Researcher: The target is the chemotaxis protein CheX from an uncultured Butyricicoccus species, possibly just one domain of it, and the binder is a 63-residue minibinder.

Target: MNSLTHEQMQSILNNVMIGTTSQMANIDLKNQEFSLSDDLCTVNMMFAGNCEVTISLYADKSFLVRLTQEVLQEQEVTAEDVEDTAKEYLNVICGHLTRELFPLVNRPTKLSFPSFQNGRHTLDKETQYSCELYYINKDKDGVLLVLELSMHPNE

Starting binder: MRDVRRVFENGRVRFEYSDLGSPEEEELLRRFLRSVAGIDDPIEIAHPHLRFLRELRRLRRAA

The two are predicted to dock like this:
């Protein structure tokens, strides 16, 4: 790990999150703390190199429904549409992040497929670093982006 | 048609599709792959990809 401060990490994550959401779905996110609803979903992905990076989204289901409607340009969307869109959303976020985070991981060996779960699913792993950013859309639906770094558990 | 993999330089995004069960589903995949051929931007791929997944489910329900 070399030369990234916490503030630099927050800036990278924030730029990717706001930019991706605006470009993919025409949704303007605002940094704002919120309480996650009971009806939330979890999406996560990871990639590994010199360290293991896990990227997680915790989102109100209503946020993901709106995201899906905007991406597909349709009012009626199914639960399967929402799951697919949530996974693809994180896939796009991580696609941009791997480029920005390359100096930290040096050469990611593999980007995992996104995993979607209803409800809050936290990884029970020790991490050396975490960064959390809270966002709301115009309707006050929330999404939380979390980056976690883990050095040296051996495979 | 079994596994389809798509790898992007500097921001690798992978697609794997292994459960295509009909000629119609295979043709739908081929159309999707043609529509994103040569595109490296994950955002530009996302919309065609999501539409492909939706149409795939529609075909499966109709079968």

What is the site like?

Modeller: The binder's second helix lies across a helical surface of the target, with hydrophobic M24, V71 and V92 beside acidic E80, D81, D84 and E88. The binder's second strand reaches target F113. All structures and outcomes here are computed, not measured, with effects inferred by comparing predicted interfaces. Each variant is judged against the template, meaning the best design so far.

Researcher: Binder A46, in the second helix, rests against target E88. What does A46V do?

Modeller: It is predicted to be severely damaging, and the binder has no reliable placement. The helix probably sits too close to the target here to fit a branched side chain.

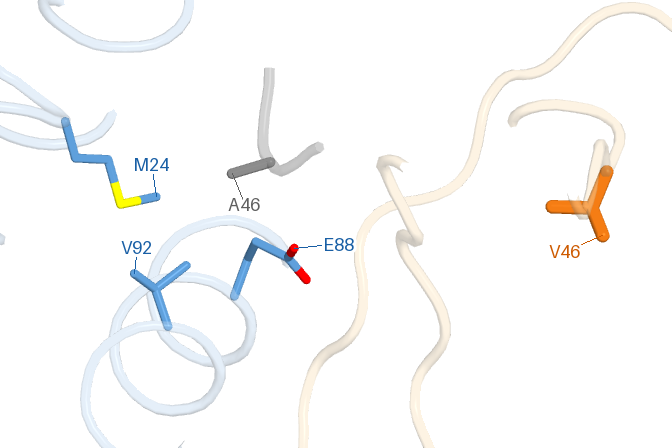
A46V overlaid on the template's pose near target M24, E88 and V92, with the old side chain gray, the new one orange and target residues blue. Only one of the repeated predictions is pictured each time, with dashes for its possible hydrogen bonds; a bond that most other predictions lack is treated as absent in the text.

Researcher: What about R14M+R57K? Strand residue R14 touches target F113, while helical R57 lies against target E80 and forms salt bridges with D81 and D84.

Modeller: The pair is predicted to be tolerated, without a gain, so the template stays. The pose shifts, M14 makes no lasting contact, and binder E16 leaves target F113. K57 still pairs with target D84, which may be enough at that position.

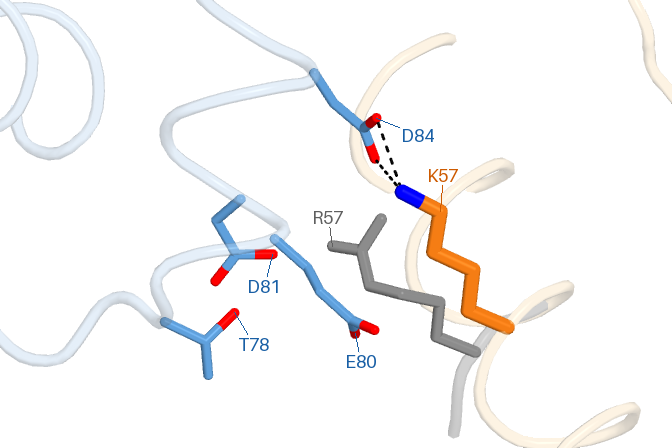
R57K beside target E80, D81 and D84.

Researcher: In R6M+P42S, first-strand R6 has no consistent target contact, and second-helix P42 sits against target V92. How does that fare?

Modeller: It is predicted to boost binding and becomes the template. In a shifted pose, M6 packs against target E88 and its backbone hydrogen-bonds to N91, while S42 only grazes target V92 and H96. Binder F8 gains target G95, and binder R54 packs against target E74. Closer engagement of the strand may explain the gain, but neither replacement can be credited alone.

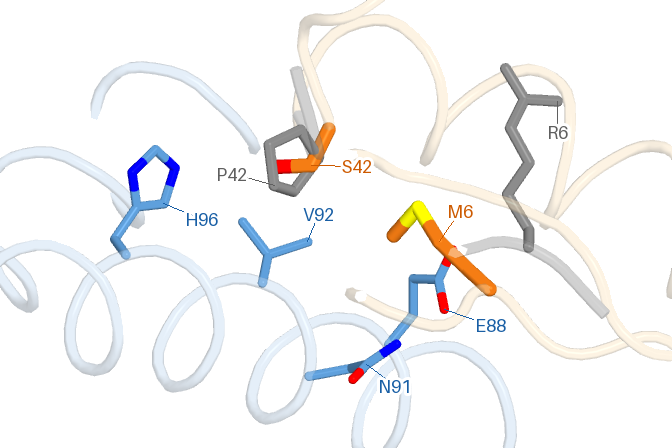
R6M+P42S with target E88, N91, V92 and H96.

Researcher: Helical I43 contacts target Q23, M24 and V92. What if it shrinks, with I43V?

Modeller: Predicted binding is about the same, and I43 stays. Valine keeps target Q23 and M24 but loses V92. Binder S42 settles against target V92 and binder A46 against M24, perhaps compensating, though binder L53 and R54 lose some contacts.

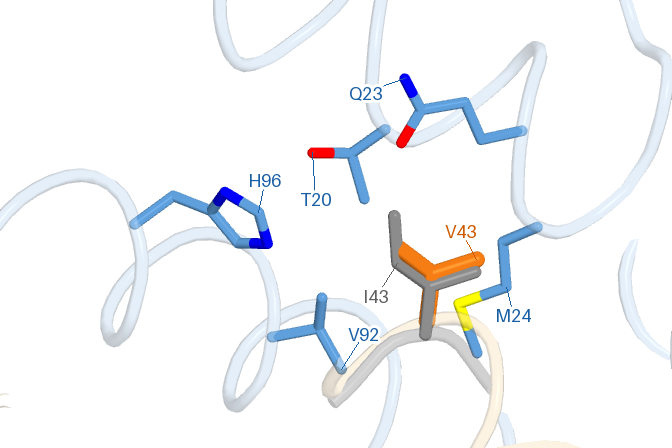
I43V among target T20, Q23, M24, V92 and H96.

Researcher: Further along the helix, L50 nestles against target D84, T85 and E88. Does L50I matter?

Modeller: It is predicted to weaken binding sharply, leaving no dependable pose. The two residues are the same size, but isoleucine branches next to the backbone, which probably suits both this niche and the helix less well.

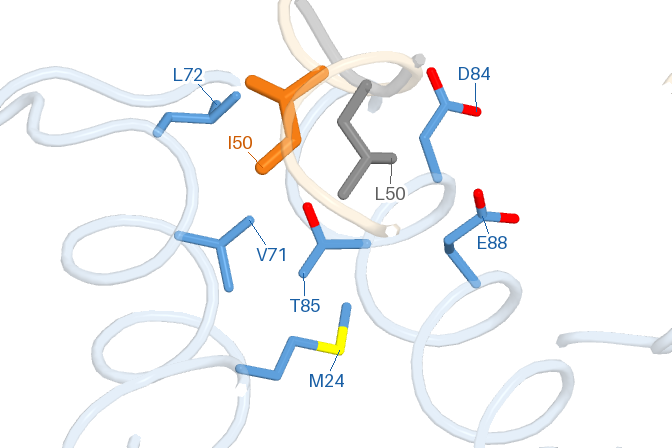
L50I overlaid on the template's pose, with target M24, V71, D84, T85 and E88.

Researcher: V7, on the first strand, just brushes target F113. What happens with V7L?

Modeller: A large loss of binding is predicted, with the binder's position left uncertain. So light a contact does not explain that, although valine's stronger preference for strands might contribute.

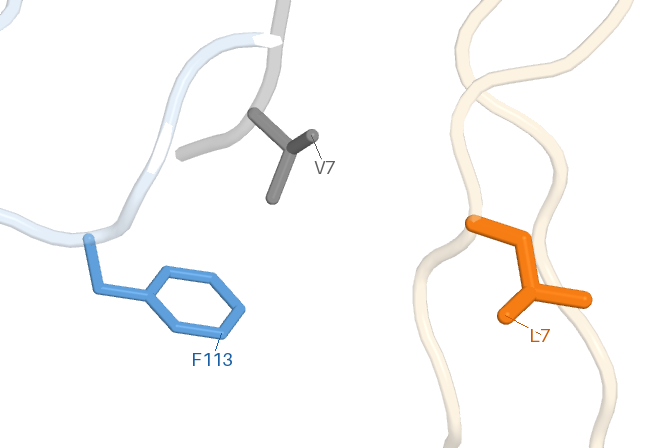
V7L overlaid on the template's pose beside target F113.

Researcher: On the same strand, R5 lies against target F113. And R5I?

Modeller: This replacement is predicted to be highly damaging, and no convincing complex emerges. Arginine's flat end group can lie against an aromatic ring, an arrangement that short, branched isoleucine may be unable to reproduce.

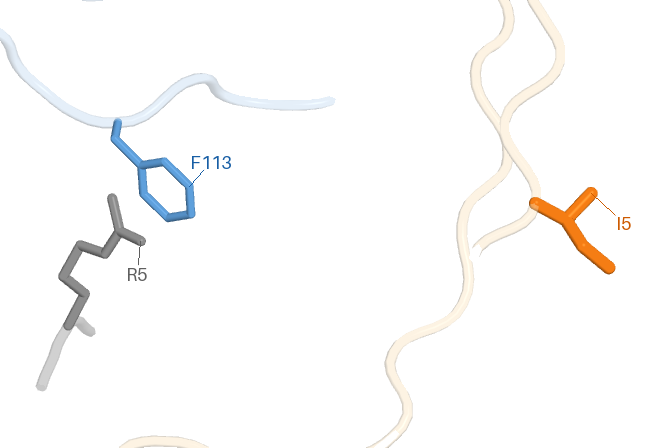
R5I overlaid on the template's pose next to target F113.

Researcher: E16, on the second strand, also touches target F113. What comes of E16Y?

Modeller: It is predicted to diminish binding greatly, with no trustworthy pose to inspect. The bulky ring may crowd this edge, or the negative charge may matter near target K110.

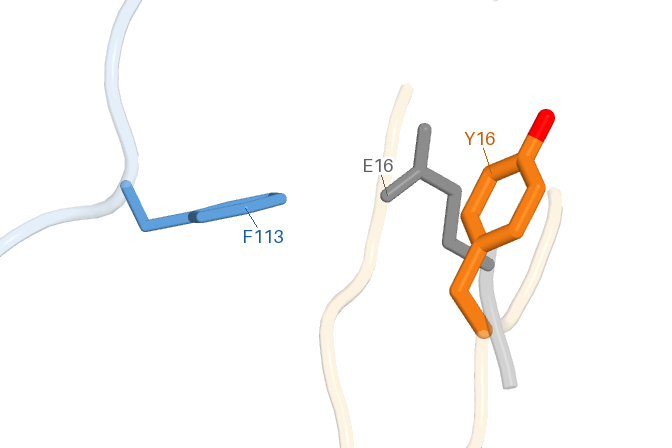
E16Y overlaid on the template's pose near target F113.

Researcher: Back on the helix, H49 hydrogen-bonds to target E88. How does H49Y compare?

Modeller: It is predicted to strengthen binding and joins the template. Tyrosine packs against target E88 in place of the hydrogen bond, and binder I43 gains target T20. Binder M6 loses target E88, and binder R54 loses its bond to the backbone of target E76. A broader ring covering the glutamate side chain plausibly outweighs those losses.

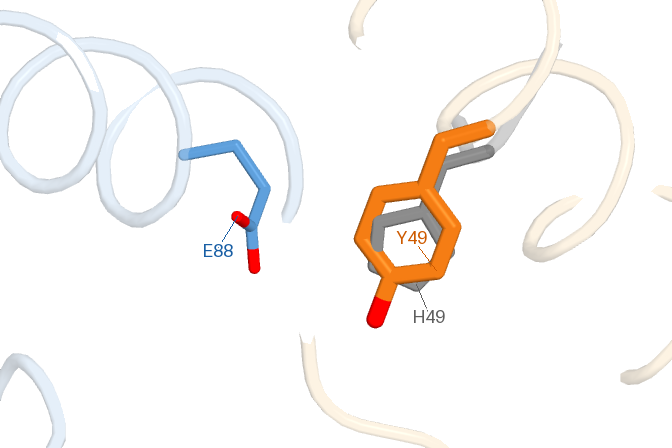
H49Y alongside target E88.

Researcher: Loop residue G11 makes only glancing contact with target R99. What does G11W give?

Modeller: It is predicted to weaken binding, even though tryptophan lies against target R99 and F102. The loop may need a backbone shape that glycine adopts more easily, at a cost the added contact cannot repay.

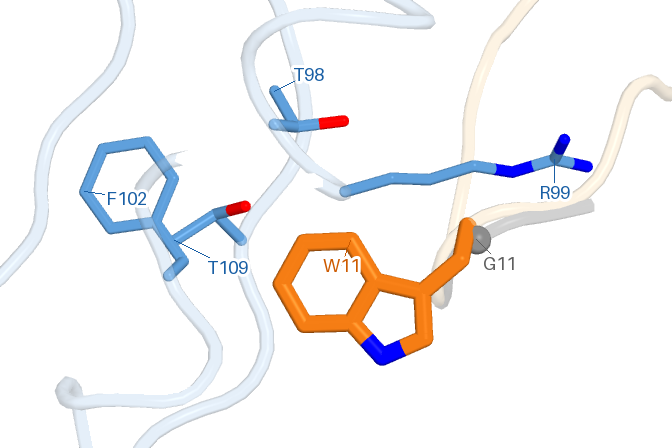
G11W with target T98, R99, F102 and T109.

Researcher: Helical R57 now touches target E80 and forms a salt bridge with D84. What about R57M?

Modeller: The variant is predicted to be very damaging, and the binder finds no well-defined position. Methionine is long but uncharged. Since the variant containing lysine held up, positive charge seems to be what this acidic patch needs.

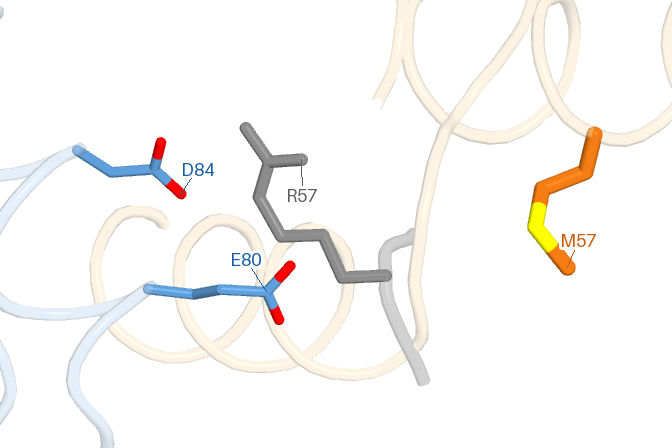
R57M overlaid on the template's pose, facing target E80 and D84.

Researcher: Strand residue R5 still rests on target F113. How does R5H do?

Modeller: It is predicted to be tolerated, with no real change, so R5 stays. Histidine keeps the contact with target F113. Set beside the isoleucine result, this suggests that a flat, polar group suits the position.

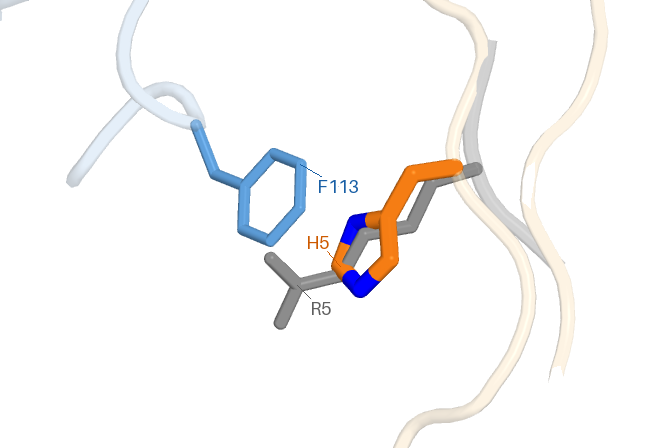
R5H beside target F113.

Researcher: Y49 on the helix covers target E88. What is the effect of Y49N?

Modeller: Binding is predicted to diminish steeply, and the placement becomes unreliable. Asparagine can form hydrogen bonds but offers little surface. With tyrosine ahead of histidine and asparagine far behind, a broad ring appears to be what counts.

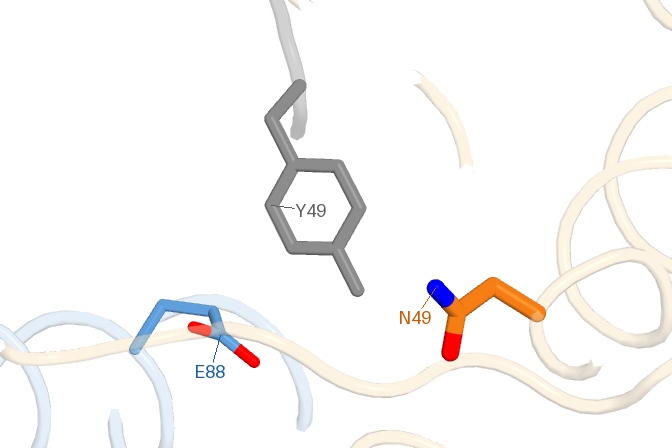
Y49N overlaid on the template's pose at target E88.

Researcher: Helical I43 now meets target T20, Q23 and M24. What if it grows, with I43Y?

Modeller: That is predicted to be damaging. Tyrosine hydrogen-bonds to target T20 and H96 and packs against them, along with Q23 and V92, but gives up M24. Binder H47 also loses its packing and hydrogen bond with target M24. Valine kept M24 and was tolerated, so staying close to that methionine probably matters more than adding bonds nearby.

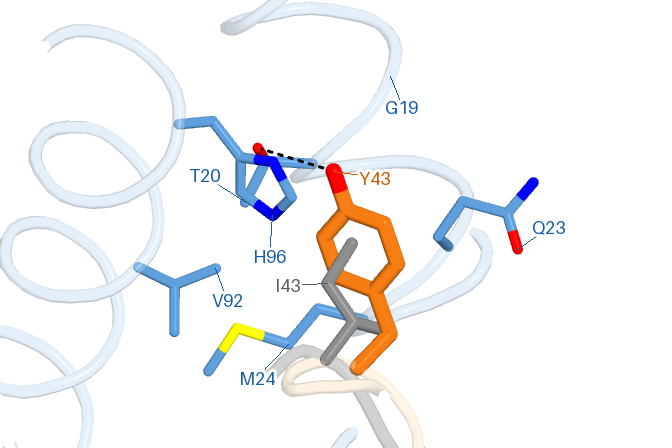
I43Y among target T20, Q23, M24, V92 and H96.

Researcher: Consider E16D+R54Y. Strand residue E16 now forms a salt bridge with target K110, while helical R54 forms one with target E74 and touches D81.

Modeller: Together they are predicted to weaken binding markedly. The pose moves, D16 holds no regular contact, and binder S42 loses a hydrogen bond to target H96. Y54 packs against target L72, E74 and D81 but cannot pair by charge. The lost salt bridges are a likely cause, though the replacements' effects cannot be separated.

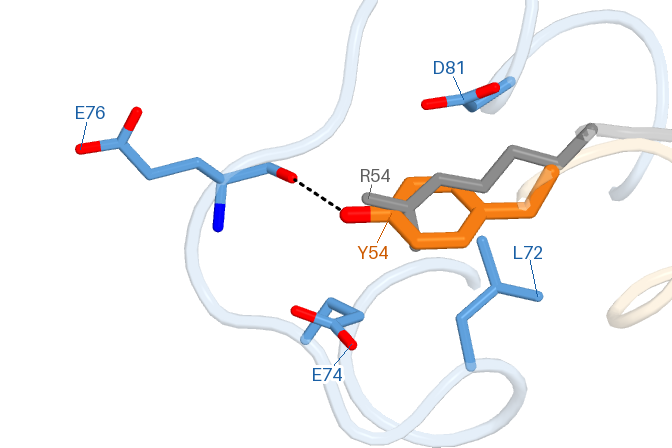
R54Y with target L72, E74, E76 and D81.

Researcher: L53, also in the helix, leans on target D84. What about L53I?

Modeller: It is predicted to diminish binding. Isoleucine still touches target D84, so the contacts offer no explanation. Its lower preference for helices could play a part.

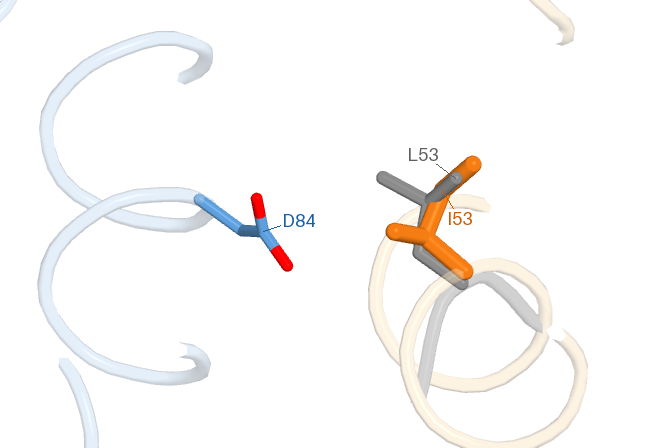
L53I next to target D84.

Researcher: D19 sits in a loop with no persistent target contact. What does D19P do?

Modeller: It is predicted to be advantageous and is carried into the template. Proline makes no lasting contact either, and the only new proximity puts binder R2 near the like-charged target K87, which hardly explains a gain. Proline may instead stiffen the loop in a useful shape.

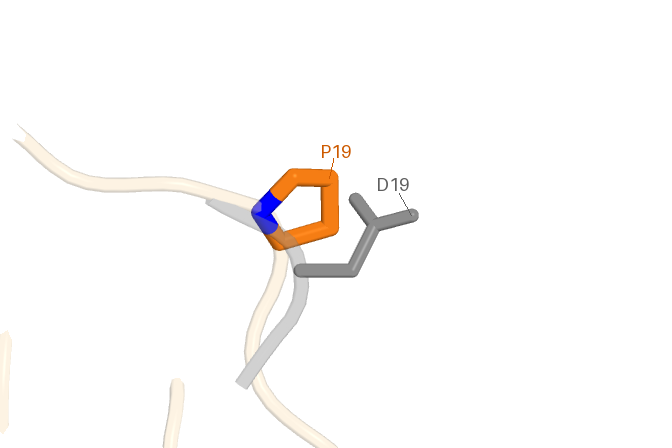
D19P, with no target residue close enough to be drawn.

Researcher: E9, on the first strand, lightly touches target T109. How does E9P fare?

Modeller: The replacement is predicted to be damaging, and P9 has no stable target contact. Binder R2 loses its salt bridge with target D84, and binder F8 loses target V92. Binder H47 trades its hydrogen bond from the backbone of target M24 to that of V71 and gains L72, while binder L50 gains target V71. Proline lacks a backbone NH and may distort the strand, unsettling the interface.

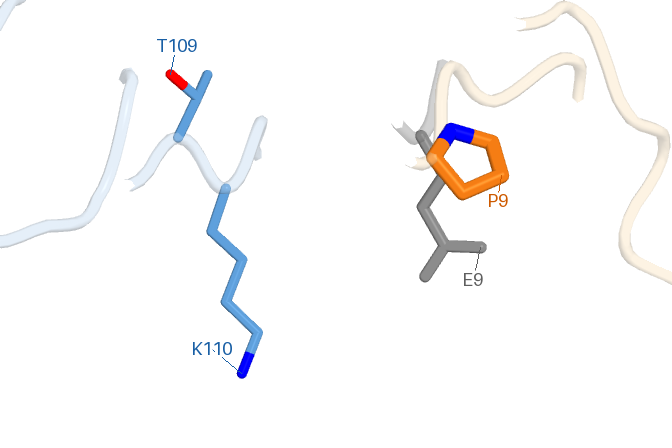
E9P near target T109 and K110.

Researcher: With that, which design is best overall?

Modeller: The one carrying R6M+D19P+P42S+H49Y. It is predicted to bind far better than the starting design, and its interface is modelled with confidence.

Final binder: MRDVRMVFENGRVRFEYSPLGSPEEEELLRRFLRSVAGIDDSIEIAHPYLRFLRELRRLRRAA

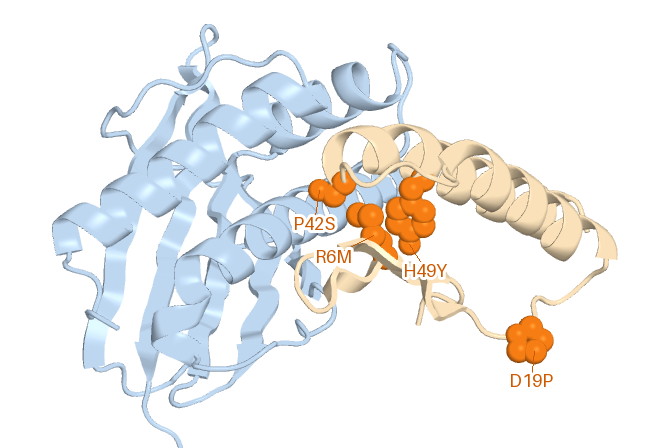
The final complex, with the target pale blue, the binder pale orange and side chains that differ from the start as orange spheres.

Researcher: So what does this target want from a binder?

Modeller: The predictions favor a closely fitted helix. That means compact aliphatic I43, or valine, against target M24, with H47 bonding to that residue's backbone. It also means small A46, a broad ring at 49 over target E88, and leucines at 50 and 53 by target D84. Positive side chains at binder 2, 54, 57 and 61 meet the target's acidic E74, E80, D84 and E88, with the clearest evidence at 57.

On the strands, they favor a flat, polar group at binder 5 against target F113, and V7 and E16 by target K110. Binder M6 bonds through its backbone to target N91, and F8 packs around target V92 and G95. M6 and S42 are supported only as a pair. In the loops, G11 and P19 are preferred.

They disfavor branching next to the backbone at binder 5, 46, 50 and 53, bulky rings at 11, 16 and 43, leucine at 7 and proline at 9, as well as losing the ring at 49 or the charge at 57. Extra contacts alone do not assure better predicted binding, especially when they cost the hold on target M24.